Engineer: The target is a bacterial anti-sigma factor antagonist: MFSMQLEPHGVVRLTGRLDASEADRAIDGLDAITGPVTLDCSNLEYISSAGLSVMLVTHRRLRAAGHALRLTNLQPRVRNVFTYAGLHRVLQIE

The starting nanobody, numbered sequentially, is: QVQLVETGGGLVQPGGSLRLSCTASGFTFSTNFMTWYRQAPGKQRELVAVIFPDGDPTNYTDSVRGRFTISRDNTKNMVYLQMNSLKPEDTAVYYCNVLMGESWGQGTQVTVSS

Backbone model:
Amino acid sequence: MFSMQLEPHGVVRLTGRLDASEADRAIDGLDAITGPVTLDCSNLEYISSAGLSVMLVTHRRLRAAGHALRLTNLQPRVRNVFTYAGLHRVLQIE
Amino acid sequence: QVQLVETGGGLVQPGGSLRLSCTASGFTFSTNFMTWYRQAPGKQRELVAVIFPDGDPTNYTDSVRGRFTISRDNTKNMVYLQMNSLKPEDTAVYYCNVLMGESWGQGTQVTVSS
Repeated sequence: MFSMQLEPHGVVRLTGRLDASEADRAIDGLDAITGPVTLDCSNLEYISSAGLSVMLVTHRRLRAAGHALRLTNLQPRVRNVFTYAGLHRVLQIE
Repeated sequence: QVQLVETGGGLVQPGGSLRLSCTASGFTFSTNFMTWYRQAPGKQRELVAVIFPDGDPTNYTDSVRGRFTISRDNTKNMVYLQMNSLKPEDTAVYYCNVLMGESWGQGTQVTVSS
């Protein structure tokens, strides 16, 4: 199960498992936000290659508009996936 | 339904080179991070290299950085691993996969021995 919860100030809380079956819905939800986005990943338990691609696509869209994509509170297992992919050199991960 | 076919392994001397190839099907190749893993006898499978969907940037485990190069051809659904300056400790079965993928091919054996 995967869900996204939009909070004030461009914060989106991610919960559950972001996999290929959820990727298109996640892109659609993030596309609704035209300003800077902060992803609160405290409840994100799993991410697949398709989920990482959601982050990359969103990053490219926001950068083209002059805005940042920031990720916060990544759990250790999920953070390792970002590091292995090399996204720590591309995204703002805190 | 995911299918991964690795080729290009062989026996080489230390300091030699090999180029591995992987043909992938059963998923949307061009939107996925692709990886190479390796598994030496008696060890767990370890990540070697990762490549972004559009081919750049790339990431490597420290022991191969500067010696191995991952690349991809999205028109052919292929991923490659150019391995230079091979060492005996690179001896392993090499596997390609989608990053975080759970389906595996047969792998291709690389043996570095004098």

Analyst: All structures here, and every verdict on whether an edit helps, harms or preserves binding, are computed rather than measured.

Engineer: What happens with D54Y in CDR2 and L99N in CDR3?

Analyst: This mutant is predicted to weaken binding. Originally, binder D54 grazes target R60, and binder L99 rests against target L52 and A85. The mutant has no reliable pose. A polar asparagine may suit that greasy patch poorly, but either edit could be responsible.

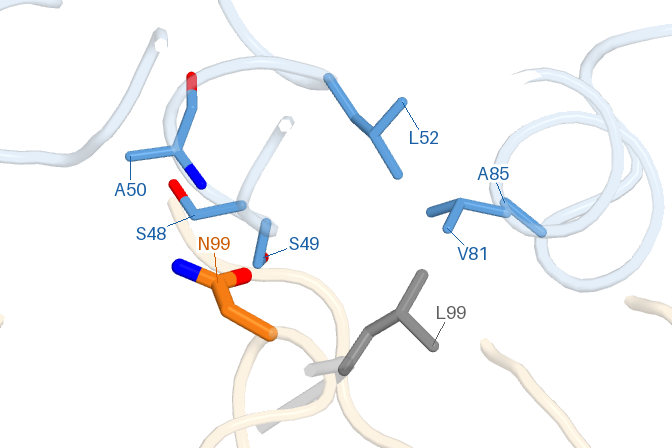
L99N, overlaid on the earlier design's pose near target L52, V81 and A85, with the old side chain gray, the new one orange and target residues blue. In every panel, a dashed line is a polar contact in that particular model; only those that persist from model to model count as bonds in the text.

Engineer: And F52T, in CDR2?

Analyst: It is predicted to strengthen binding and becomes the best design so far. The phenylalanine touches target L56, L87 and V90, while threonine keeps only L56. However, binder T58 gains a hydrogen bond to the target's A85 backbone and contact with G86. Removing the ring may let this stretch settle closer.

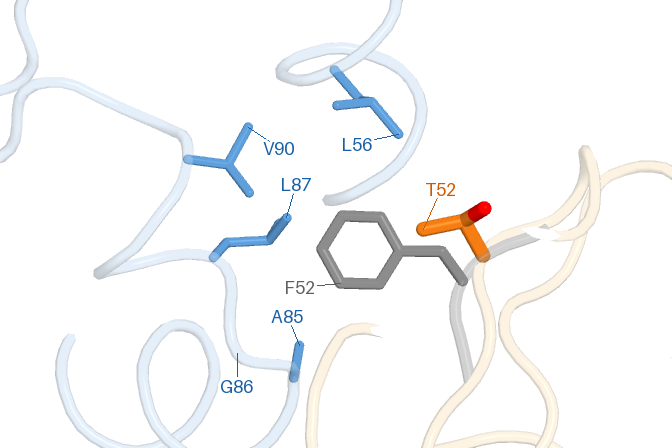
F52T with target L56, A85, G86, L87 and V90.

Engineer: What about P53D next door?

Analyst: The prediction is weaker binding, so it is dropped. Proline only brushes target S53, whereas aspartate hydrogen-bonds to it, and binder N59 gains a bond to target R89. These contacts don't explain the loss, though burying a charge without an opposite charge can be costly.

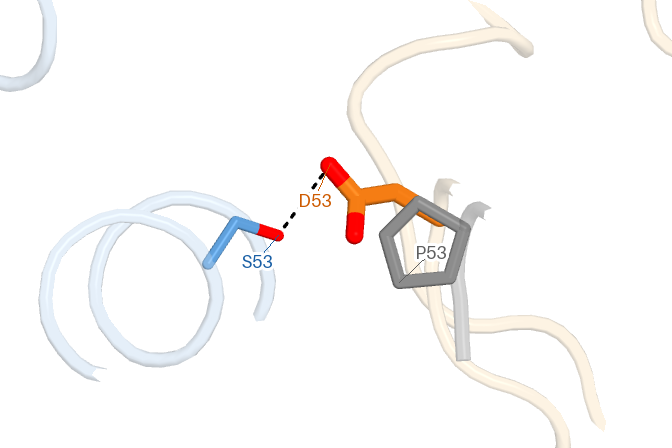
Binder P53D with target S53.

Engineer: Suppose we combine F33I in CDR1 with L99Y?

Analyst: Predicted binding stays about level, and neither edit is kept. Binder F33 lies against target S49, L52, S53, A85 and L87, with a backbone hydrogen bond to S49. Isoleucine loses that bond and touches L52, L56 and L87. Binder Y99 extends the leucine's contacts with target Y84 and A85 to L52 and V81, and bonds to S49 and the V81 backbone. Gains and losses may cancel.

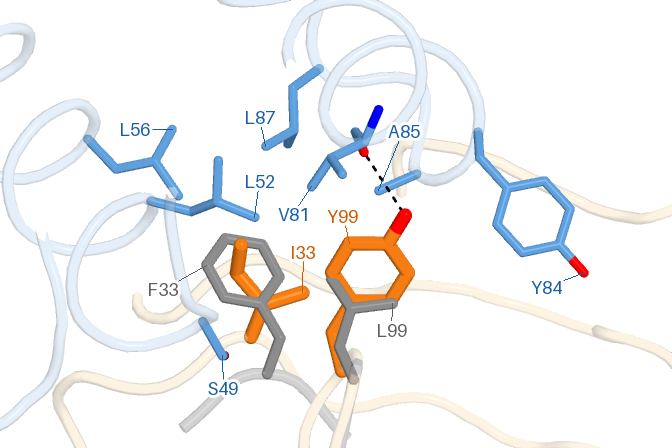
F33I and L99Y with target S49, L52, L56, V81, Y84, A85 and L87.

Engineer: How does F33I fare with N32S, also in CDR1?

Analyst: That pair is predicted to weaken binding and is set aside. Binder N32 and F33 both hydrogen-bond to target S49 beforehand, and the mutant cannot be placed with confidence. The shorter serine might not reach S49, but its effect isn't isolated.

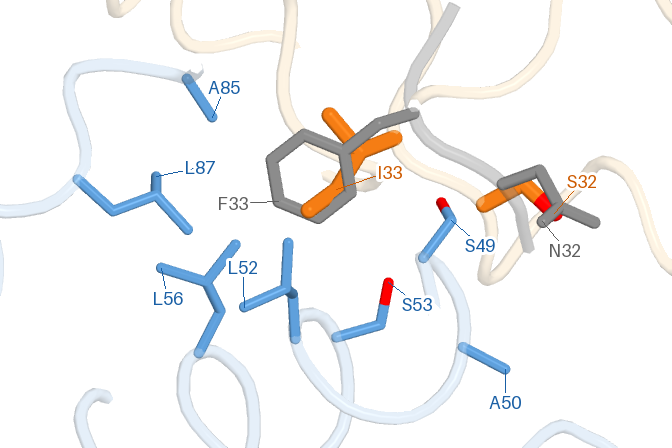
N32S and F33I near target S49, A50, L52 and S53.

Engineer: What does N59Q do in CDR2?

Analyst: It leaves predicted binding essentially unchanged, so N59 stays. The longer amide trades a hydrogen bond to the target's Y84 backbone for one to the T83 backbone, still touches G86, and bonds to R89. This edge seems to accept either amide.

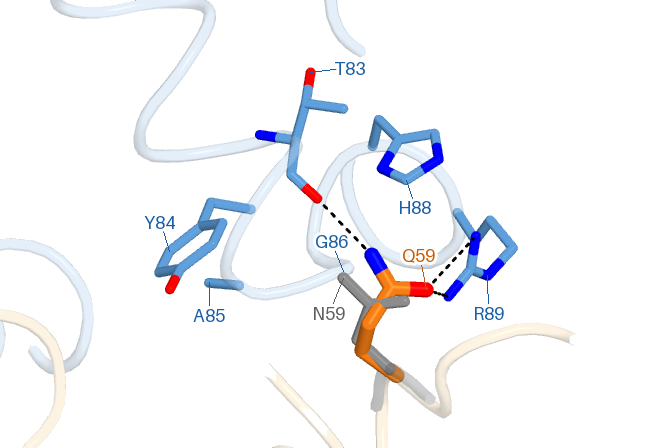
N59Q with target T83, Y84, G86 and R89.

Engineer: And F33I together with P53D?

Analyst: Together they are predicted to strengthen binding, and both join F52T in the best design so far. Binder I33 retains the backbone bond to target S49 but packs only against L52. Binder D53 now forms a salt bridge with target R60, a helix residue that binder D54 also leans on. Since P53D alone is unfavorable, the smaller residue at 33 may allow the aspartate to reach its charge partner.

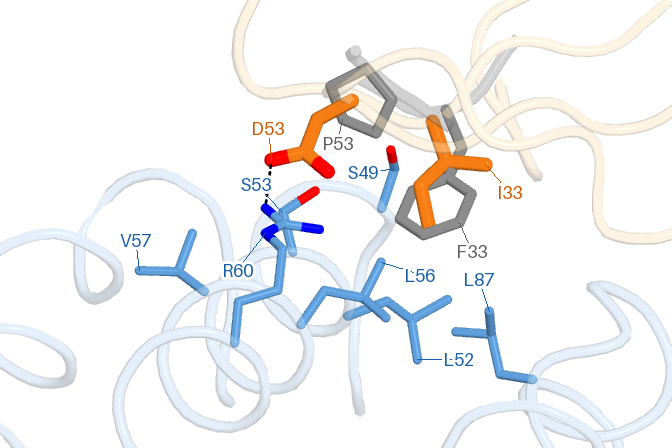
F33I and P53D with target S49, L52, S53 and R60.

Engineer: What comes of T31I, in CDR1?

Analyst: Binding is predicted to strengthen greatly, and the edit is carried forward. Threonine contributes a backbone hydrogen bond to target S53. Isoleucine preserves it and adds packing against target A50, while binder D53 gains contact with target S53. Covering that exposed alanine with a nonpolar side chain plausibly accounts for the gain.

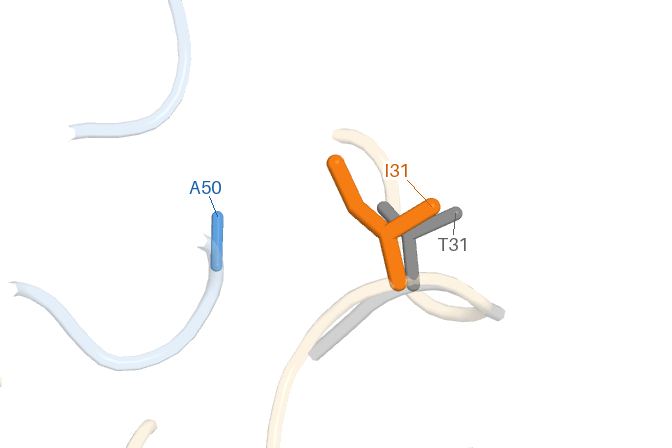
T31I with target A50.

Engineer: How about L99H?

Analyst: It is predicted to weaken binding sharply, so leucine remains. Leucine now touches only target Y84, and histidine adds A85. Yet the binder's framework Y37 loses its hydrogen bond to Y84, and its M100 loses contact with target S48. The polar ring seems to disturb its neighbors. Size alone is an unlikely cause, since tyrosine is tolerated alongside F33I.

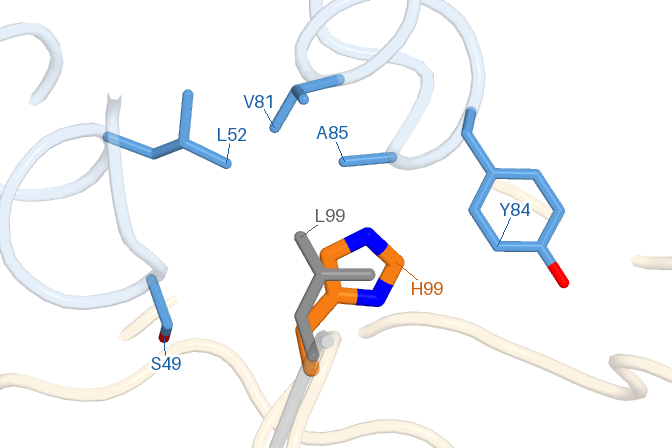
L99H with target L52, V81, Y84 and A85.

Engineer: And D54Y by itself?

Analyst: Much weaker binding is predicted, and it is discarded. In the best design so far, binder D54 packs against target R60 and forms a salt bridge with it. Tyrosine touches target L56 and R60 but has no charge, and binder D53 loses its own salt bridge too. The bulky ring may disrupt that neighboring pair.

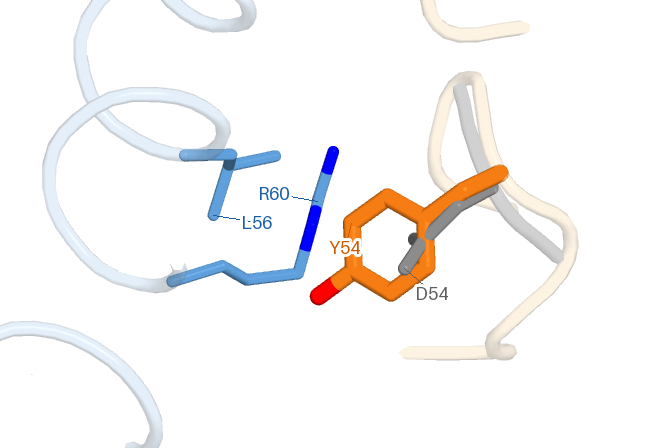
D54Y with target L56 and R60.

Engineer: What if we make I31N?

Analyst: This edit is predicted to weaken binding and isn't kept. Asparagine holds the backbone bond to target S53 but gives up the packing on target A50. A new bond from binder N32 to the A50 backbone apparently doesn't compensate. As with threonine, a polar residue here does less well than isoleucine.

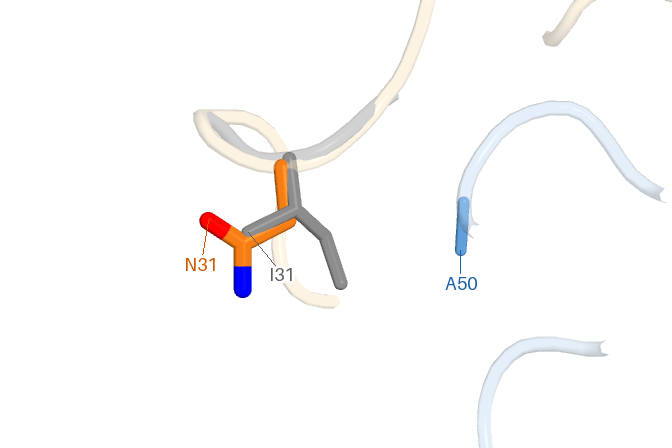
I31N with target A50.

Engineer: What is the effect of D53S?

Analyst: Predicted binding weakens substantially, so aspartate stays. The serine hydrogen-bonds to target S53 but cannot form the salt bridge with target R60, and binder D54 stops packing against that arginine. Binder D56 picks up a bridge to R60, which suggests that the position of the charge matters as well as its presence.

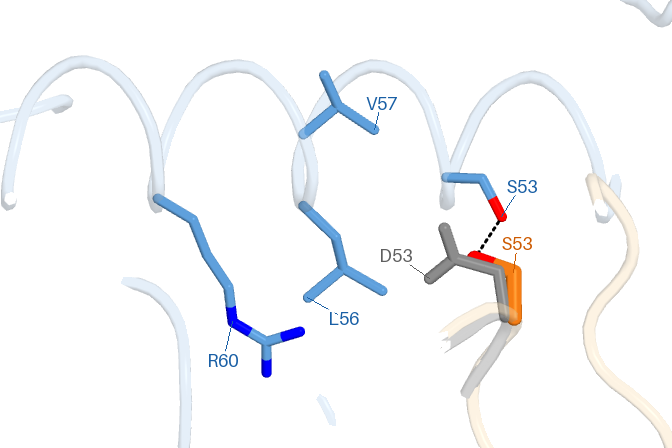
Binder D53S with target S53, L56, V57 and R60.

Engineer: And D53S plus D54S?

Analyst: This mutant is also predicted to bind far more weakly and is dropped. Both salt bridges to target R60 give way to hydrogen bonds, from binder S53 to target S53 and from binder S54 to R60. D53S is already very costly alone, so the share due to D54S is unclear.

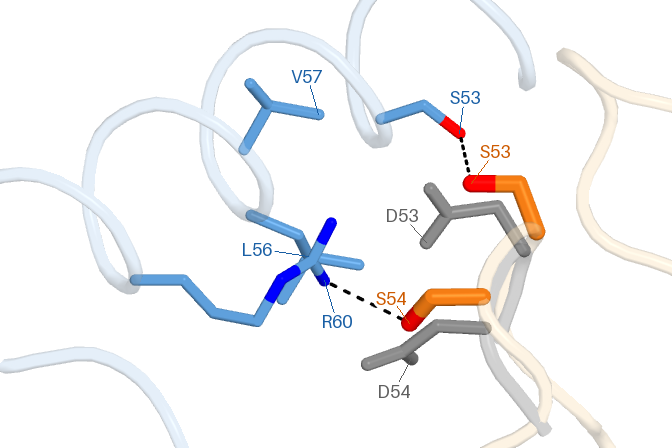
Binder D53S and D54S with target S53, L56, V57 and R60.

Engineer: What about D53N with M100G in CDR3?

Analyst: They are predicted to weaken binding markedly, and neither is retained. Asparagine still touches target S53 but, being neutral, loses the bridge to R60. Glycine, with no side chain, gives up methionine's packing against target S48 and V81. Either loss could matter.

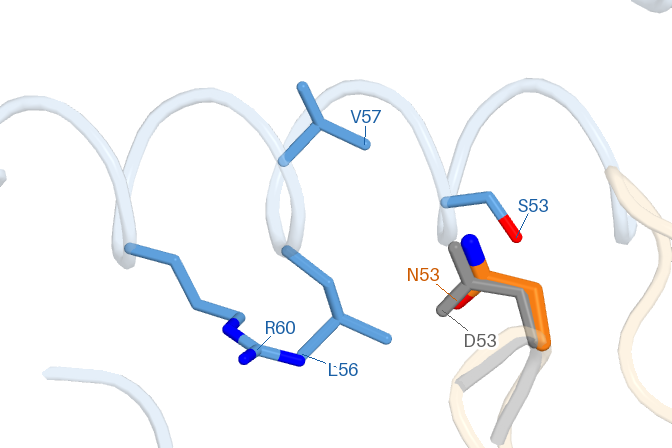
D53N with target S53, L56, V57 and R60.

Engineer: And D53E paired with L99H?

Analyst: A large drop in binding is predicted, so the best design so far stands. Glutamate keeps the bridge to target R60 and adds a hydrogen bond to target S53. With histidine, the binder again loses the Y37 bond to target Y84 and the M100 contact with target S48, and its T58 also leaves target G86. L99H alone is very damaging, so glutamate cannot be judged from this pair.

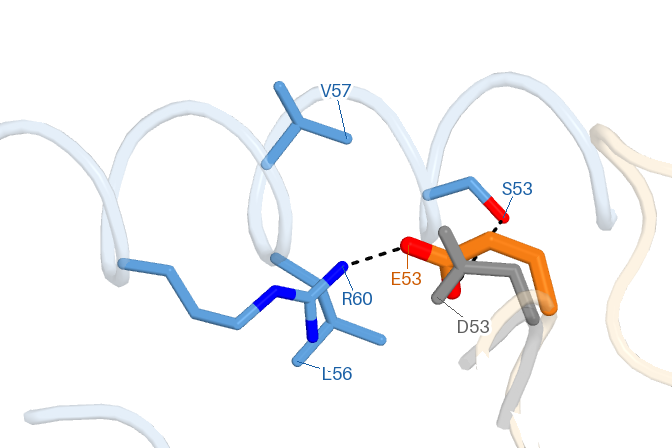
D53E with target S53, L56, V57 and R60.

Engineer: How does D54T compare?

Analyst: Predicted binding is about the same, and D54 is kept. Threonine still packs against target R60 and replaces the salt bridge with a hydrogen bond. Charge therefore seems dispensable at 54 when the side chain is compact and polar and binder D53 is present.

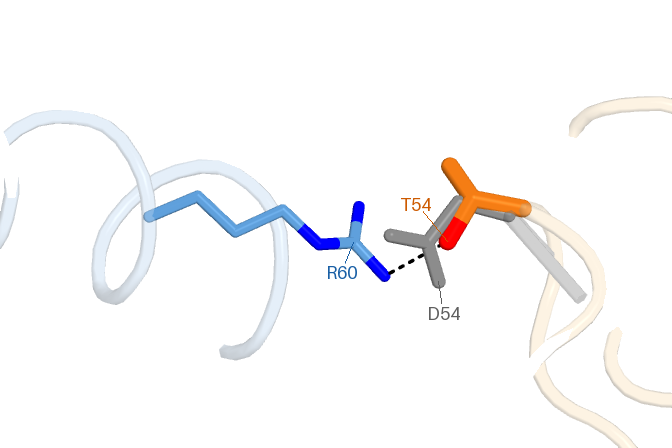
D54T with target R60.

Engineer: Which design is best overall?

Analyst: The one carrying T31I, F33I, F52T and P53D. It has a confidently modelled interface and is predicted to bind far more strongly than the start: QVQLVETGGGLVQPGGSLRLSCTASGFTFSINIMTWYRQAPGKQRELVAVITDDGDPTNYTDSVRGRFTISRDNTKNMVYLQMNSLKPEDTAVYYCNVLMGESWGQGTQVTVSS

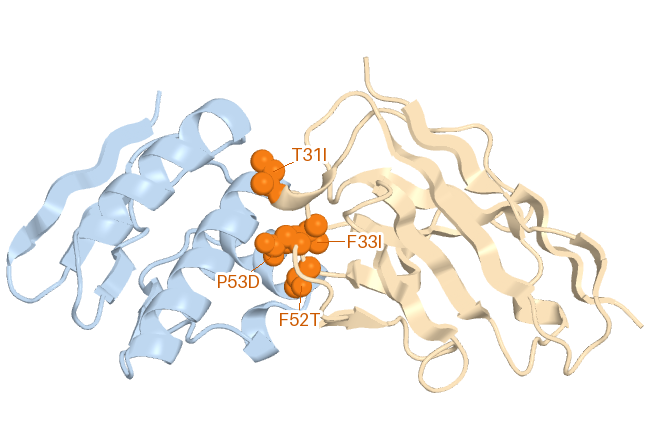
The whole final complex, with the target pale blue, the binder pale orange and the side chains that differ from the start as orange spheres.

Engineer: So what does this target want from a binder?

Analyst: Along the target helix running from S49 to R60, the predictions favor nonpolar packing backed by hydrogen bonds and a well-placed charge. Binder I31 covers target A50, binder N32 and I33 bond to target S49, and the small binder T52 meets target L56. Binder 53 favors aspartate facing target R60, a benefit seen only with I33, while 54 accepts aspartate or threonine.

Around target V81 to R89, the favored design keeps binder L47, V50, L99 and M100 for nonpolar packing, Y37 for its bond to target Y84, and T58 plus an amide at 59 for bonds to the target backbone and R89.

The predictions argue against polar residues at binder 31, losing the charge at 53, tyrosine at 54 and histidine at 99. Extra contacts are not enough, since several edits add one while costing their neighbors others.